# Binding a helix face and a strand edge on TusD with a nanobody

This site on TusD, a sulfurtransferase complex subunit from Gammaproteobacteria, posed a mixed chemical problem. A binder had to cover hydrophobic side chains on a helix while satisfying backbone polar groups along a neighboring strand. The structures and binding changes described here were all predicted, and none was measured.

Target sequence: MQRISVLITSSPESLTACLDAVAFCRAAIDEGQSIDQIFFYQAGVYHANGLMDASANEVDLTKAWQSLAAEHAIPLLVCVGAASKRGVVDAEQATQAGLPQHNLFEPFKQVGLGEFFTLLHNSTKLVQF

Starting nanobody (VHH): EVQLVESGGGLVQPGGSLRLSCAASGFTFSDYFMGWFRQAPGQEREFVALIDISGDETDYSDSAKGRFTISRDNAKNTVYLQMNSLKPEDTGVYFCAAAEFLAVGGSFDLKWYWGQGTQVTVSS

Predicted structure:
């Protein structure tokens, strides 16, 4: 059984790569593998922007990640540095920085790269999209 | 052959400073996350600091925050750990670690590379 860390660096505008990522995770779980984390880094942090509105004819990638995580108790972790640079902030960060609003909501959680490394240390495979 | 060689450890009094270095060879250094872990006798190896491929993102354990600074020089294939305000609980073997980052998406068996470690002892 593989213990897999998934790293998402592609923005949600790269729809094919992101659909492949969700499909990979579902297929891996169906094969009896475990997903230790889904970590959003660089442009991937935009997946955690809860204010992105998908059109009726488009896949809502944020909801796809939320559903996958809820069904299998997978952490959705967002690099705090990369997110902050890109205007993706949770309520605590918005308050501390004096920002008027926030746009990152549970189950997405802002963490440092140290959390990624800690979980990665326990994984047997890294897959990047 | 991948090699990570740590240096800069030693004996220092509480409140003192040390600068650790890790010279890397055998891989494309700029494609790797670099980090420092430490291990006290009888304990598990624990995370200390991490730096991404460009140096734009860093992170630290709670015990290292505010006292330690990780940096990298991609031209010299070297990662550093500046340790200030050292405490006896910082005593241990400090290991340089490297984990590959794929600039283009992919899948691979995870491989960590580790140095042999450098001893840091903080005592009066």
């Amino acid at each position: 059984m593989q213990r897999i860390s998934v790293l998402i660096t592609s923005s949600p505008e790269s729809l094919t790569a992101c659909l492949d990522a969700v499909a990979f995770c579902r297929a891996a779980i169906d094969e009896g593998q475990s997903i230790d984390q889904i970590f959003f880094y660089q442009a991937g942090v935009y997946h955690a922007n809860g204010l992105m509105d998908a059109s009726a004819n488009e896949v809502d990638l944020t909801k796809a990640w939320q559903s996958l995580a809820a069904e299998h108790a997978i952490p959705l972790l967002v690099c705090v540095g990369a997110a902050s640079k890109r205007g993706v902030v949770d309520a605590e960060q918005a308050t501390q920085a004096g920002l008027p609003q926030h746009n990152l909501f549970e189950p997405f959680k802002q963490v440092g790269l140290g959390e990624f490394f800690t979980l990665l240390h326990n994984s047997t495979k890294l897959v990047q999209f | 052959e991948v090699q990570l060689v740590e240096s800069g450890g030693g004996l220092v009094q509480p409140g003192g400073s040390l600068r650790l270095s890790c010279a890397a060879s055998g891989f494309t250094f700029s494609d790797y996350f670099m980090g420092w872990f430490r291990q006290a006798p009888g304990q598990e190896r624990e995370f200390v600091a991490l730096i991404d491929i460009s140096g734009d993102e860093t992170d630290y354990s709670d015990s290292a925050k505010g006292r330690f600074t990780i940096s990298r020089d991609n031209a010299k294939n070297t990662v550093y750990l500046q340790m200030n305000s050292l405490k006896p609980e910082d005593t241990g073997v400090y290991f340089c670690a490297a984990a590959e980052f794929l600039a283009v998406g992919g899948s691979f068996d995870l491989k960590w590379y580790w140095g042999q470690g450098t001893q840091v002892t903080v005592s009066s």

Numbering is sequential along each chain and follows no antibody scheme. Initially, the nanobody's CDR3 ran along target Thr124 to Gln128, its CDR2 reached target Tyr41, Lys85 and Leu113, and CDR and framework side chains surrounded target Phe117. Each step was made on the incumbent, the best design so far, and compared with it.

## Step 1: Gly105Leu

Gly105Leu in CDR3 was predicted to be tolerated, without gain, so the start remained the incumbent. Glycine had only grazed target Gln128, whereas leucine reached target Phe129. Meanwhile, binder Leu110 lost its backbone hydrogen bond to target Thr124.

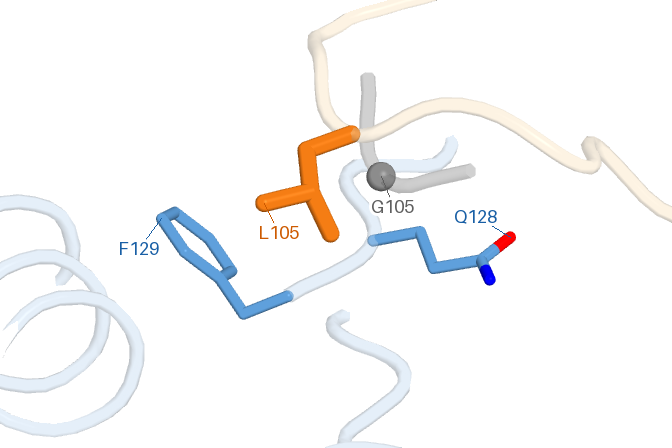
Gly105Leu beside target Gln128 and Phe129, with the old side chain gray, the new one orange and target residues blue. Each close-up shows one of several predicted models, with close polar atoms joined by dashes; the discussion ignores those that don't recur across predictions.

## Step 2: Asp59Ser

The calculation disfavored Asp59Ser in CDR2, and it was dropped. Aspartate had lain against target Gly112, Leu113 and Gly114, hydrogen-bonding to the backbone of the latter two at the start of a helix. Such places generally suit a carboxylate, but serine could not be placed reliably, leaving its contacts unknown.

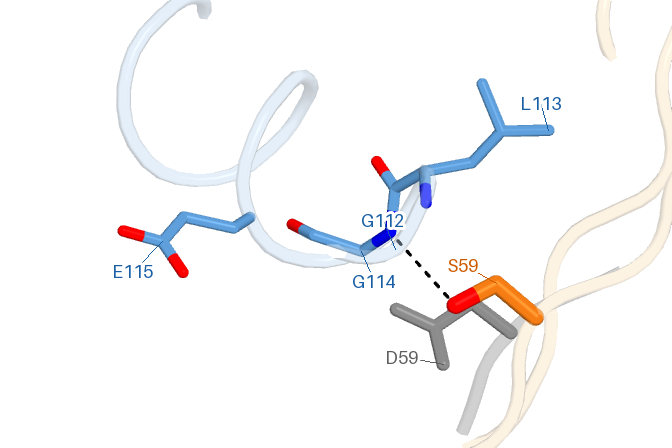
Asp59Ser with target Gly112 through Glu115.

## Step 3: Trp112Ile

Trp112Ile in CDR3 was predicted to be advantageous and entered the incumbent. Isoleucine kept tryptophan's contacts with target Phe117 and His121 but gave up Leu120, and binder Asp59 and Ser107 also lost some packing. The contacts do not explain the gain, though a smaller hydrophobic group may fit the helix more easily.

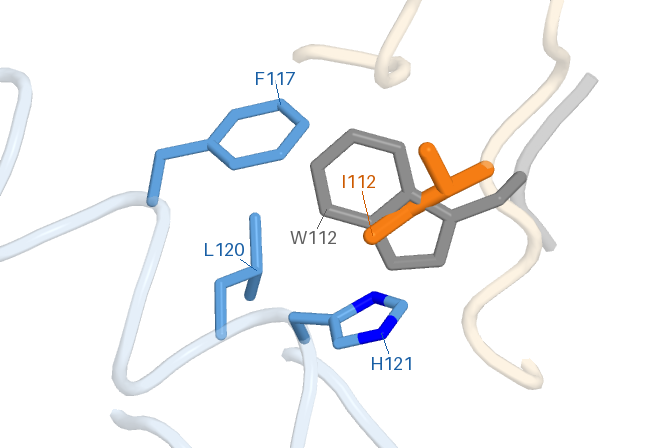
Trp112Ile with target Phe117, Leu120 and His121.

## Step 4: Gly105Lys

Gly105Lys was expected neither to help nor to hurt, and glycine stayed. Lysine rested against target Gln128 and Phe129, where glycine had made little contact. As with leucine, touching more of this strand end brought no predicted benefit.

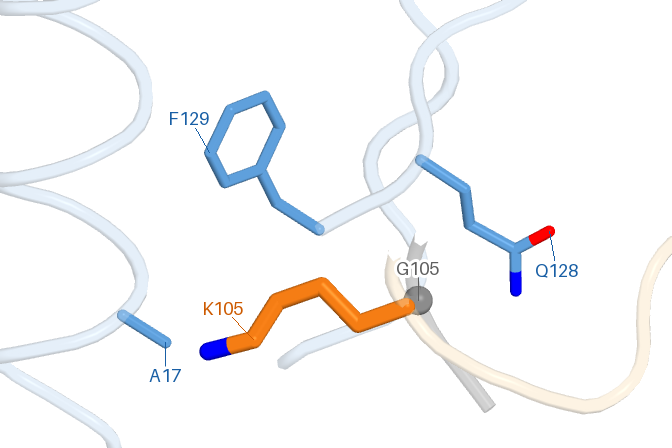
Gly105Lys near target Ala17, Gln128 and Phe129.

## Step 5: Leu102Pro and Leu110Val

The CDR3 pair Leu102Pro and Leu110Val was favored by the calculation and carried forward. Position 102 exchanged a backbone hydrogen bond to target Gln128 for contact with target Leu126. Val110 kept leucine's backbone bond to target Thr124 and its contacts with Leu120, Ser123 and Lys125, while adding packing against Thr124 and Leu126. Proline may stiffen the loop, and valine suits extended backbones, but neither mutation was tested alone.

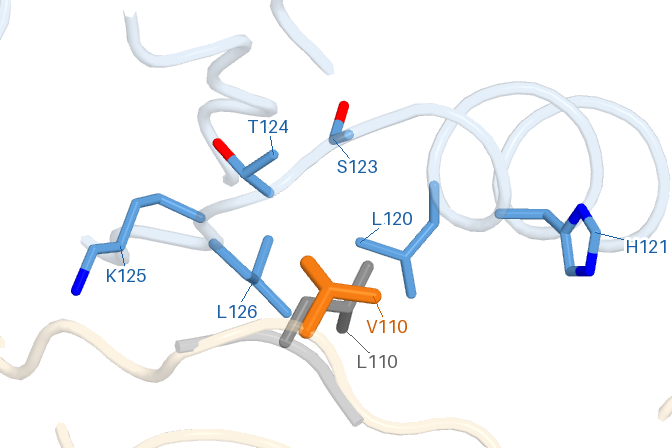
Leu110Val with target Leu120, His121 and Ser123 through Leu126.

## Step 6: Phe101His

Phe101His in CDR3 was predicted to be tolerated but no better, and was not kept. Phenylalanine had touched target Leu7, Tyr41 and Gln128. Histidine retained Leu7 and hydrogen-bonded to Gln128, which binder Pro102 now also touched. These gains may have offset the lost aromatic contact.

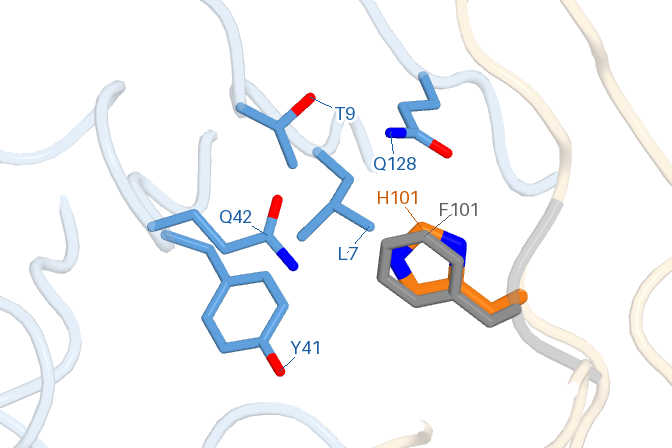
Phe101His among target Leu7, Tyr41 and Gln128.

## Step 7: Leu50Trp and Asp52Tyr

Together, Leu50Trp and Asp52Tyr in CDR2 were predicted to be severely damaging and were discarded. Trp50 kept target Phe117 but lost Leu113. Tyr52 stayed against target Tyr41, but its hydrogen bond went to Gln42 instead. Binder Glu57 gained a bond to Tyr41 while leaving target Cys79 and Gly81, and binder Phe101 left target Gln128. The larger rings may have crowded the region, though their effects cannot be separated.

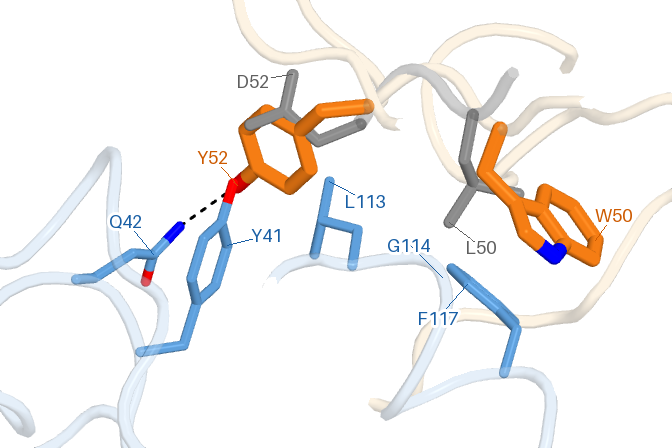
Leu50Trp and Asp52Tyr with target Tyr41, Gln42, Leu113 and Phe117.

## Step 8: Val110Thr

Val110Thr was expected to hurt, so valine stayed. Threonine preserved the backbone bond to target Thr124 and added a hydrogen bond to the Lys125 backbone, but lost packing against target Ser123, Lys125 and Leu126. Because the two side chains have similar shapes, the result suggests that burying a hydroxyl cost more than its bond repaid.

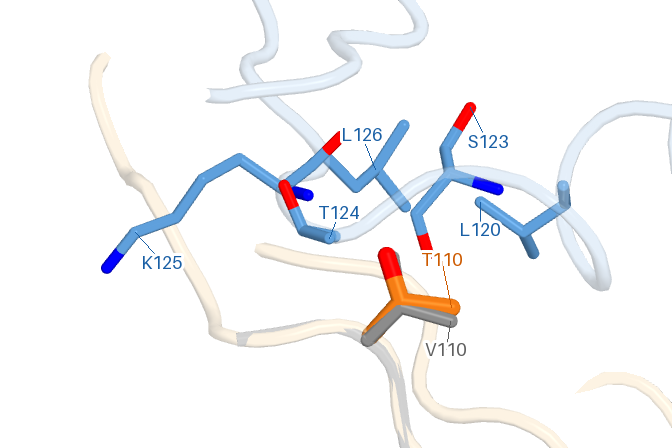
Val110Thr with target Leu120 and Ser123 through Leu126.

## Step 9: Glu57Phe

The calculation disfavored Glu57Phe in CDR2, leaving the incumbent unchanged. Glutamate had formed a salt bridge with target Lys85 and a hydrogen bond to the backbone of target Ala82. Phenylalanine touched both residues but could make neither bond, and it lost target Tyr41 and Cys79. Either its bulk or the missing polar bonds could have contributed.

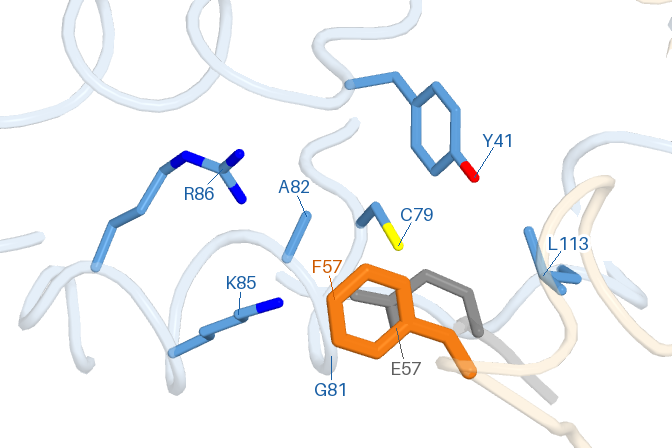
Glu57Phe with target Tyr41, Cys79, Gly81, Ala82 and Lys85.

## Step 10: Phe108Val

Phe108Val in CDR3 was expected to help and was adopted. Both residues paired with the backbone of target Leu126, but valine also nestled against that residue, which phenylalanine in the incumbent did not. Its β-branched side chain plausibly supported the extended shape needed for strand pairing.

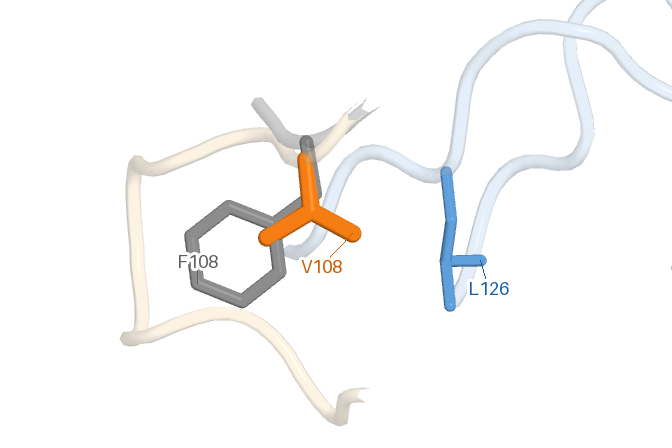
Phe108Val beside target Leu126.

## Step 11: Glu57Met and Val108Met

Combining Glu57Met with Val108Met was predicted to be damaging, and neither was kept. Met57 covered glutamate's patch and reached target Leu113, but lacked the bonds to target Ala82 and Lys85. Met108 retained backbone pairing with target Leu126 while losing valine's packing. Contacts of binder Phe33, Phe101 and Val104 also shifted, and the penalty cannot be assigned to either mutation.

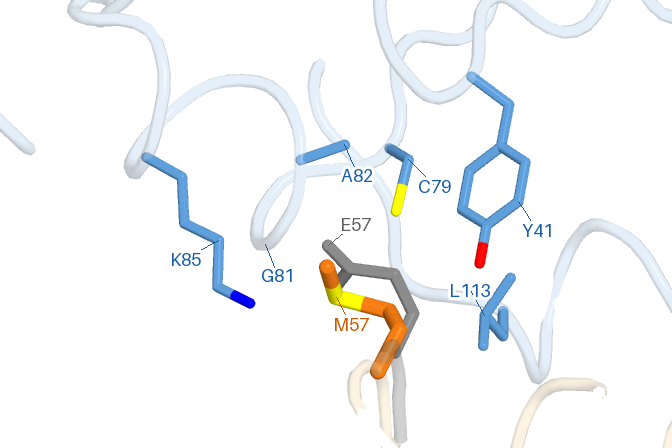
Glu57Met with target Tyr41, Ala82, Lys85 and Leu113.

## Step 12: Phe101Ile

The calculation favored Phe101Ile, which joined the incumbent. Isoleucine left target Leu7, Tyr41 and Gln128 for Phe116 on the helix. Binder Phe33 took up contact with Tyr41 as binder Glu57 lost it, and binder Val104 reached target Phe129. Since histidine had brought no gain, a branched aliphatic group may fit this hydrophobic spot better than a flat ring.

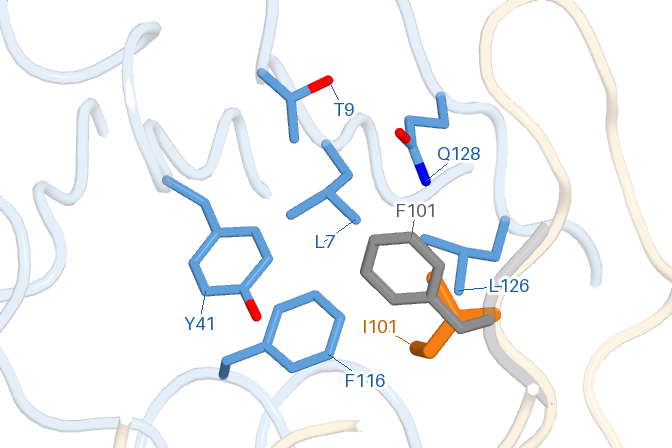
Phe101Ile among target Leu7, Tyr41, Phe116 and Gln128.

## Step 13: Asp59Thr

Asp59Thr was expected to hurt and was set aside. Threonine still touched target Gly112 and Leu113, but the hydrogen bonds to the Leu113 and Gly114 backbone disappeared. Binder Glu57 regained target Tyr41. Taken with serine, this suggested that a short hydroxyl side chain could not replace the carboxylate.

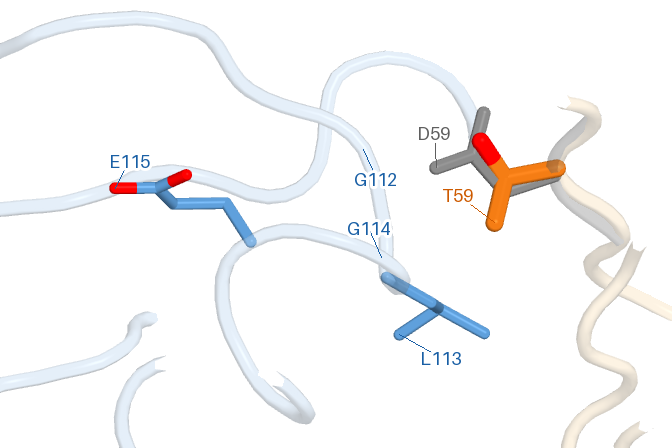
Asp59Thr with target Gly112 through Glu115.

## Step 14: Glu57Val and Ala103Ser

Glu57Val with Ala103Ser was predicted to be tolerated, without displacing the incumbent. Valine touched only target Gly81 and Leu113, giving up the Ala82 hydrogen bond and Lys85 salt bridge. In CDR3, Ser103 merely brushed target Gln128, as alanine had. Unless serine compensated, the salt bridge was dispensable here, so its loss alone may not explain the earlier results at position 57.

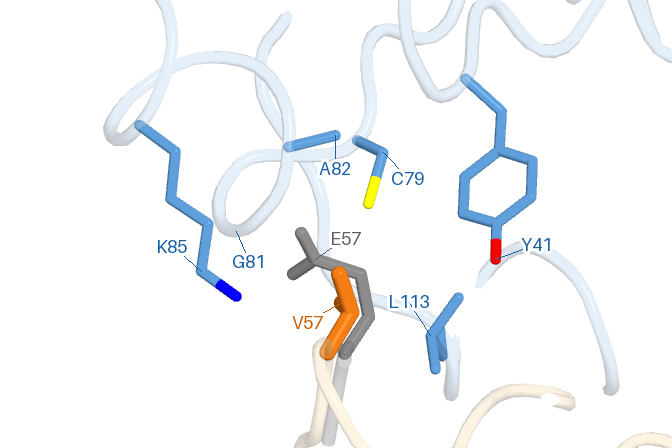
Glu57Val with target Gly81, Ala82, Lys85 and Leu113.

## Step 15: Ala103Val

Ala103Val was neutral in the calculation, and alanine stayed. Both side chains had only marginal contact with target Gln128, so the added hydrophobic surface apparently had little to cover.

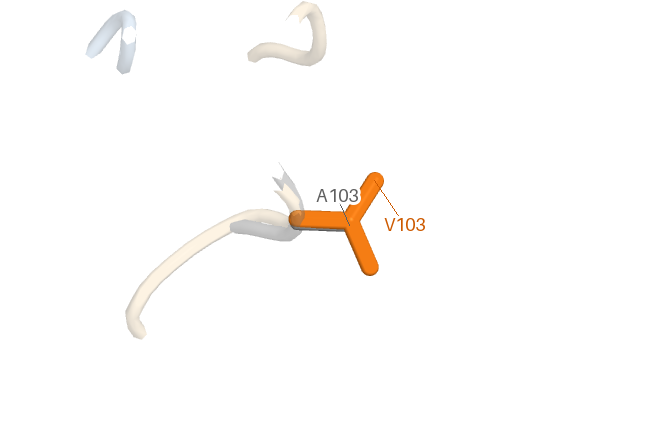
Ala103Val, with no target residue near enough to be drawn.

## Step 16: Leu50Phe and Pro102Leu

The calculation disfavored Leu50Phe with Pro102Leu, and both were dropped. Phe50 met target Leu113 and Phe117 just as leucine had. Pro102 had by now combined contact with target Leu126 and a backbone bond to Gln128, and leucine lost both. Binder Val104 and Asp109 also lost packing against target Gln128 and Lys125, respectively. These changes point toward the loss of proline without clearing Phe50.

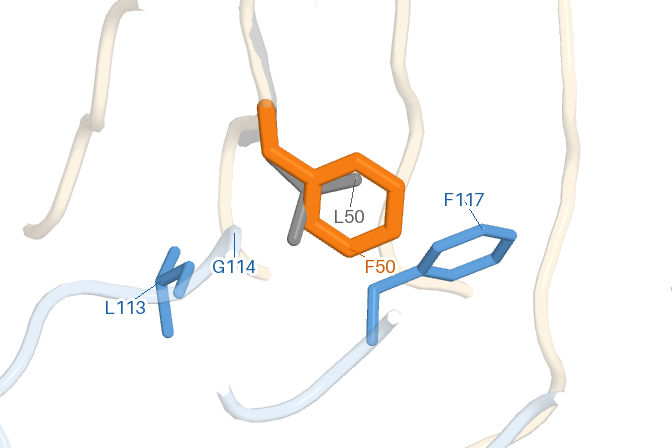
Leu50Phe with target Leu113, Gly114 and Phe117.

## Step 17: Asp59Phe

Asp59Phe was predicted to be strongly damaging and was rejected. The ring lay across target Gly112, Leu113 and Gly114 without aspartate's hydrogen bonds. It may have shielded backbone amides from water while offering them no partner, which would explain a larger penalty than with serine or threonine.

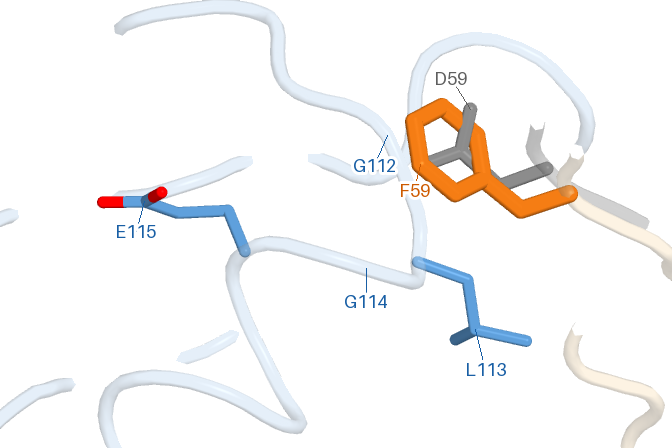
Asp59Phe with target Gly112 through Glu115.

## Step 18: Ser107Tyr

Ser107Tyr in CDR3 was expected to make little difference, and serine stayed. Tyrosine kept the contact with target Val127 and extended to target Lys125. The contacts do not show why this extra reach went unrewarded.

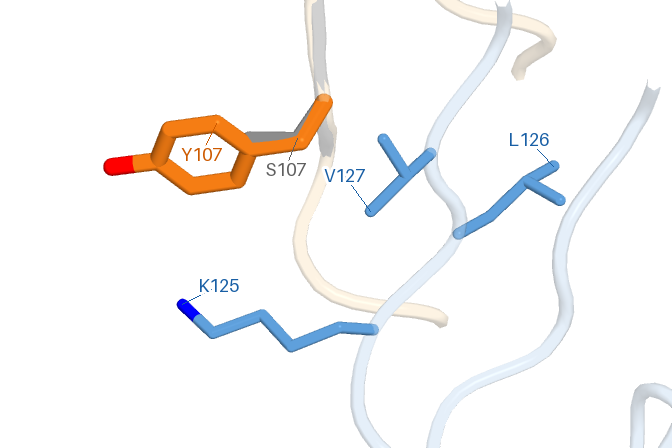
Ser107Tyr with target Lys125, Leu126 and Val127.

## The final design and the site's preferences

The best design carried Trp112Ile, Leu102Pro, Leu110Val, Phe108Val and Phe101Ile, all in CDR3. The calculation favored it over the start by a wide margin and modelled its interface with confidence.

Final sequence: EVQLVESGGGLVQPGGSLRLSCAASGFTFSDYFMGWFRQAPGQEREFVALIDISGDETDYSDSAKGRFTISRDNAKNTVYLQMNSLKPEDTGVYFCAAAEIPAVGGSVDVKIYWGQGTQVTVSS

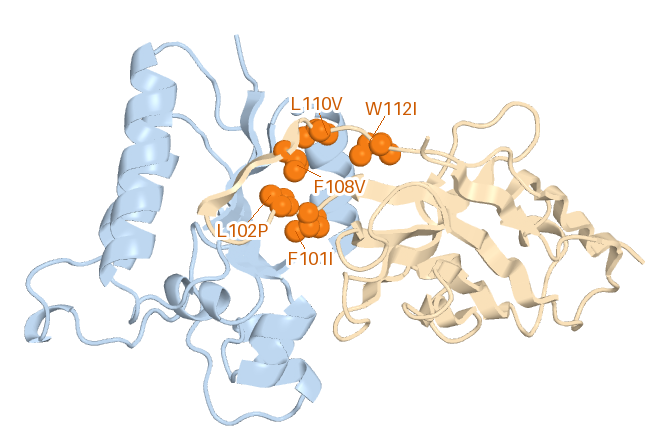
The final complex, with the target pale blue, the binder pale orange and side chains that differ from the start as orange spheres.

The predictions favored a CDR3 that paired its backbone with target Thr124, Leu126 and Gln128 and carried compact hydrophobic side chains. Binder Ile101 met target Phe116, binder Val108 met target Leu126, and binder Ile112 met target Phe117, each outperforming an aromatic residue. Binder Pro102 and Val110 were favored as a pair, and polar threonine at 110 was disfavored. Larger side chains at binder 103, 105 and 107 offered no predicted gain.

In CDR2, the clearest preference was for Asp59, whose carboxylate bonded to the backbone of target Leu113 and Gly114. Every replacement tried there was disfavored. Binder position 57 suited glutamate and tolerated valine alongside Ala103Ser, but the predictions argued against phenylalanine and, less certainly, methionine. They also favored keeping binder Leu50 and Asp52 over introducing aromatic rings, although that evidence came only from paired mutations.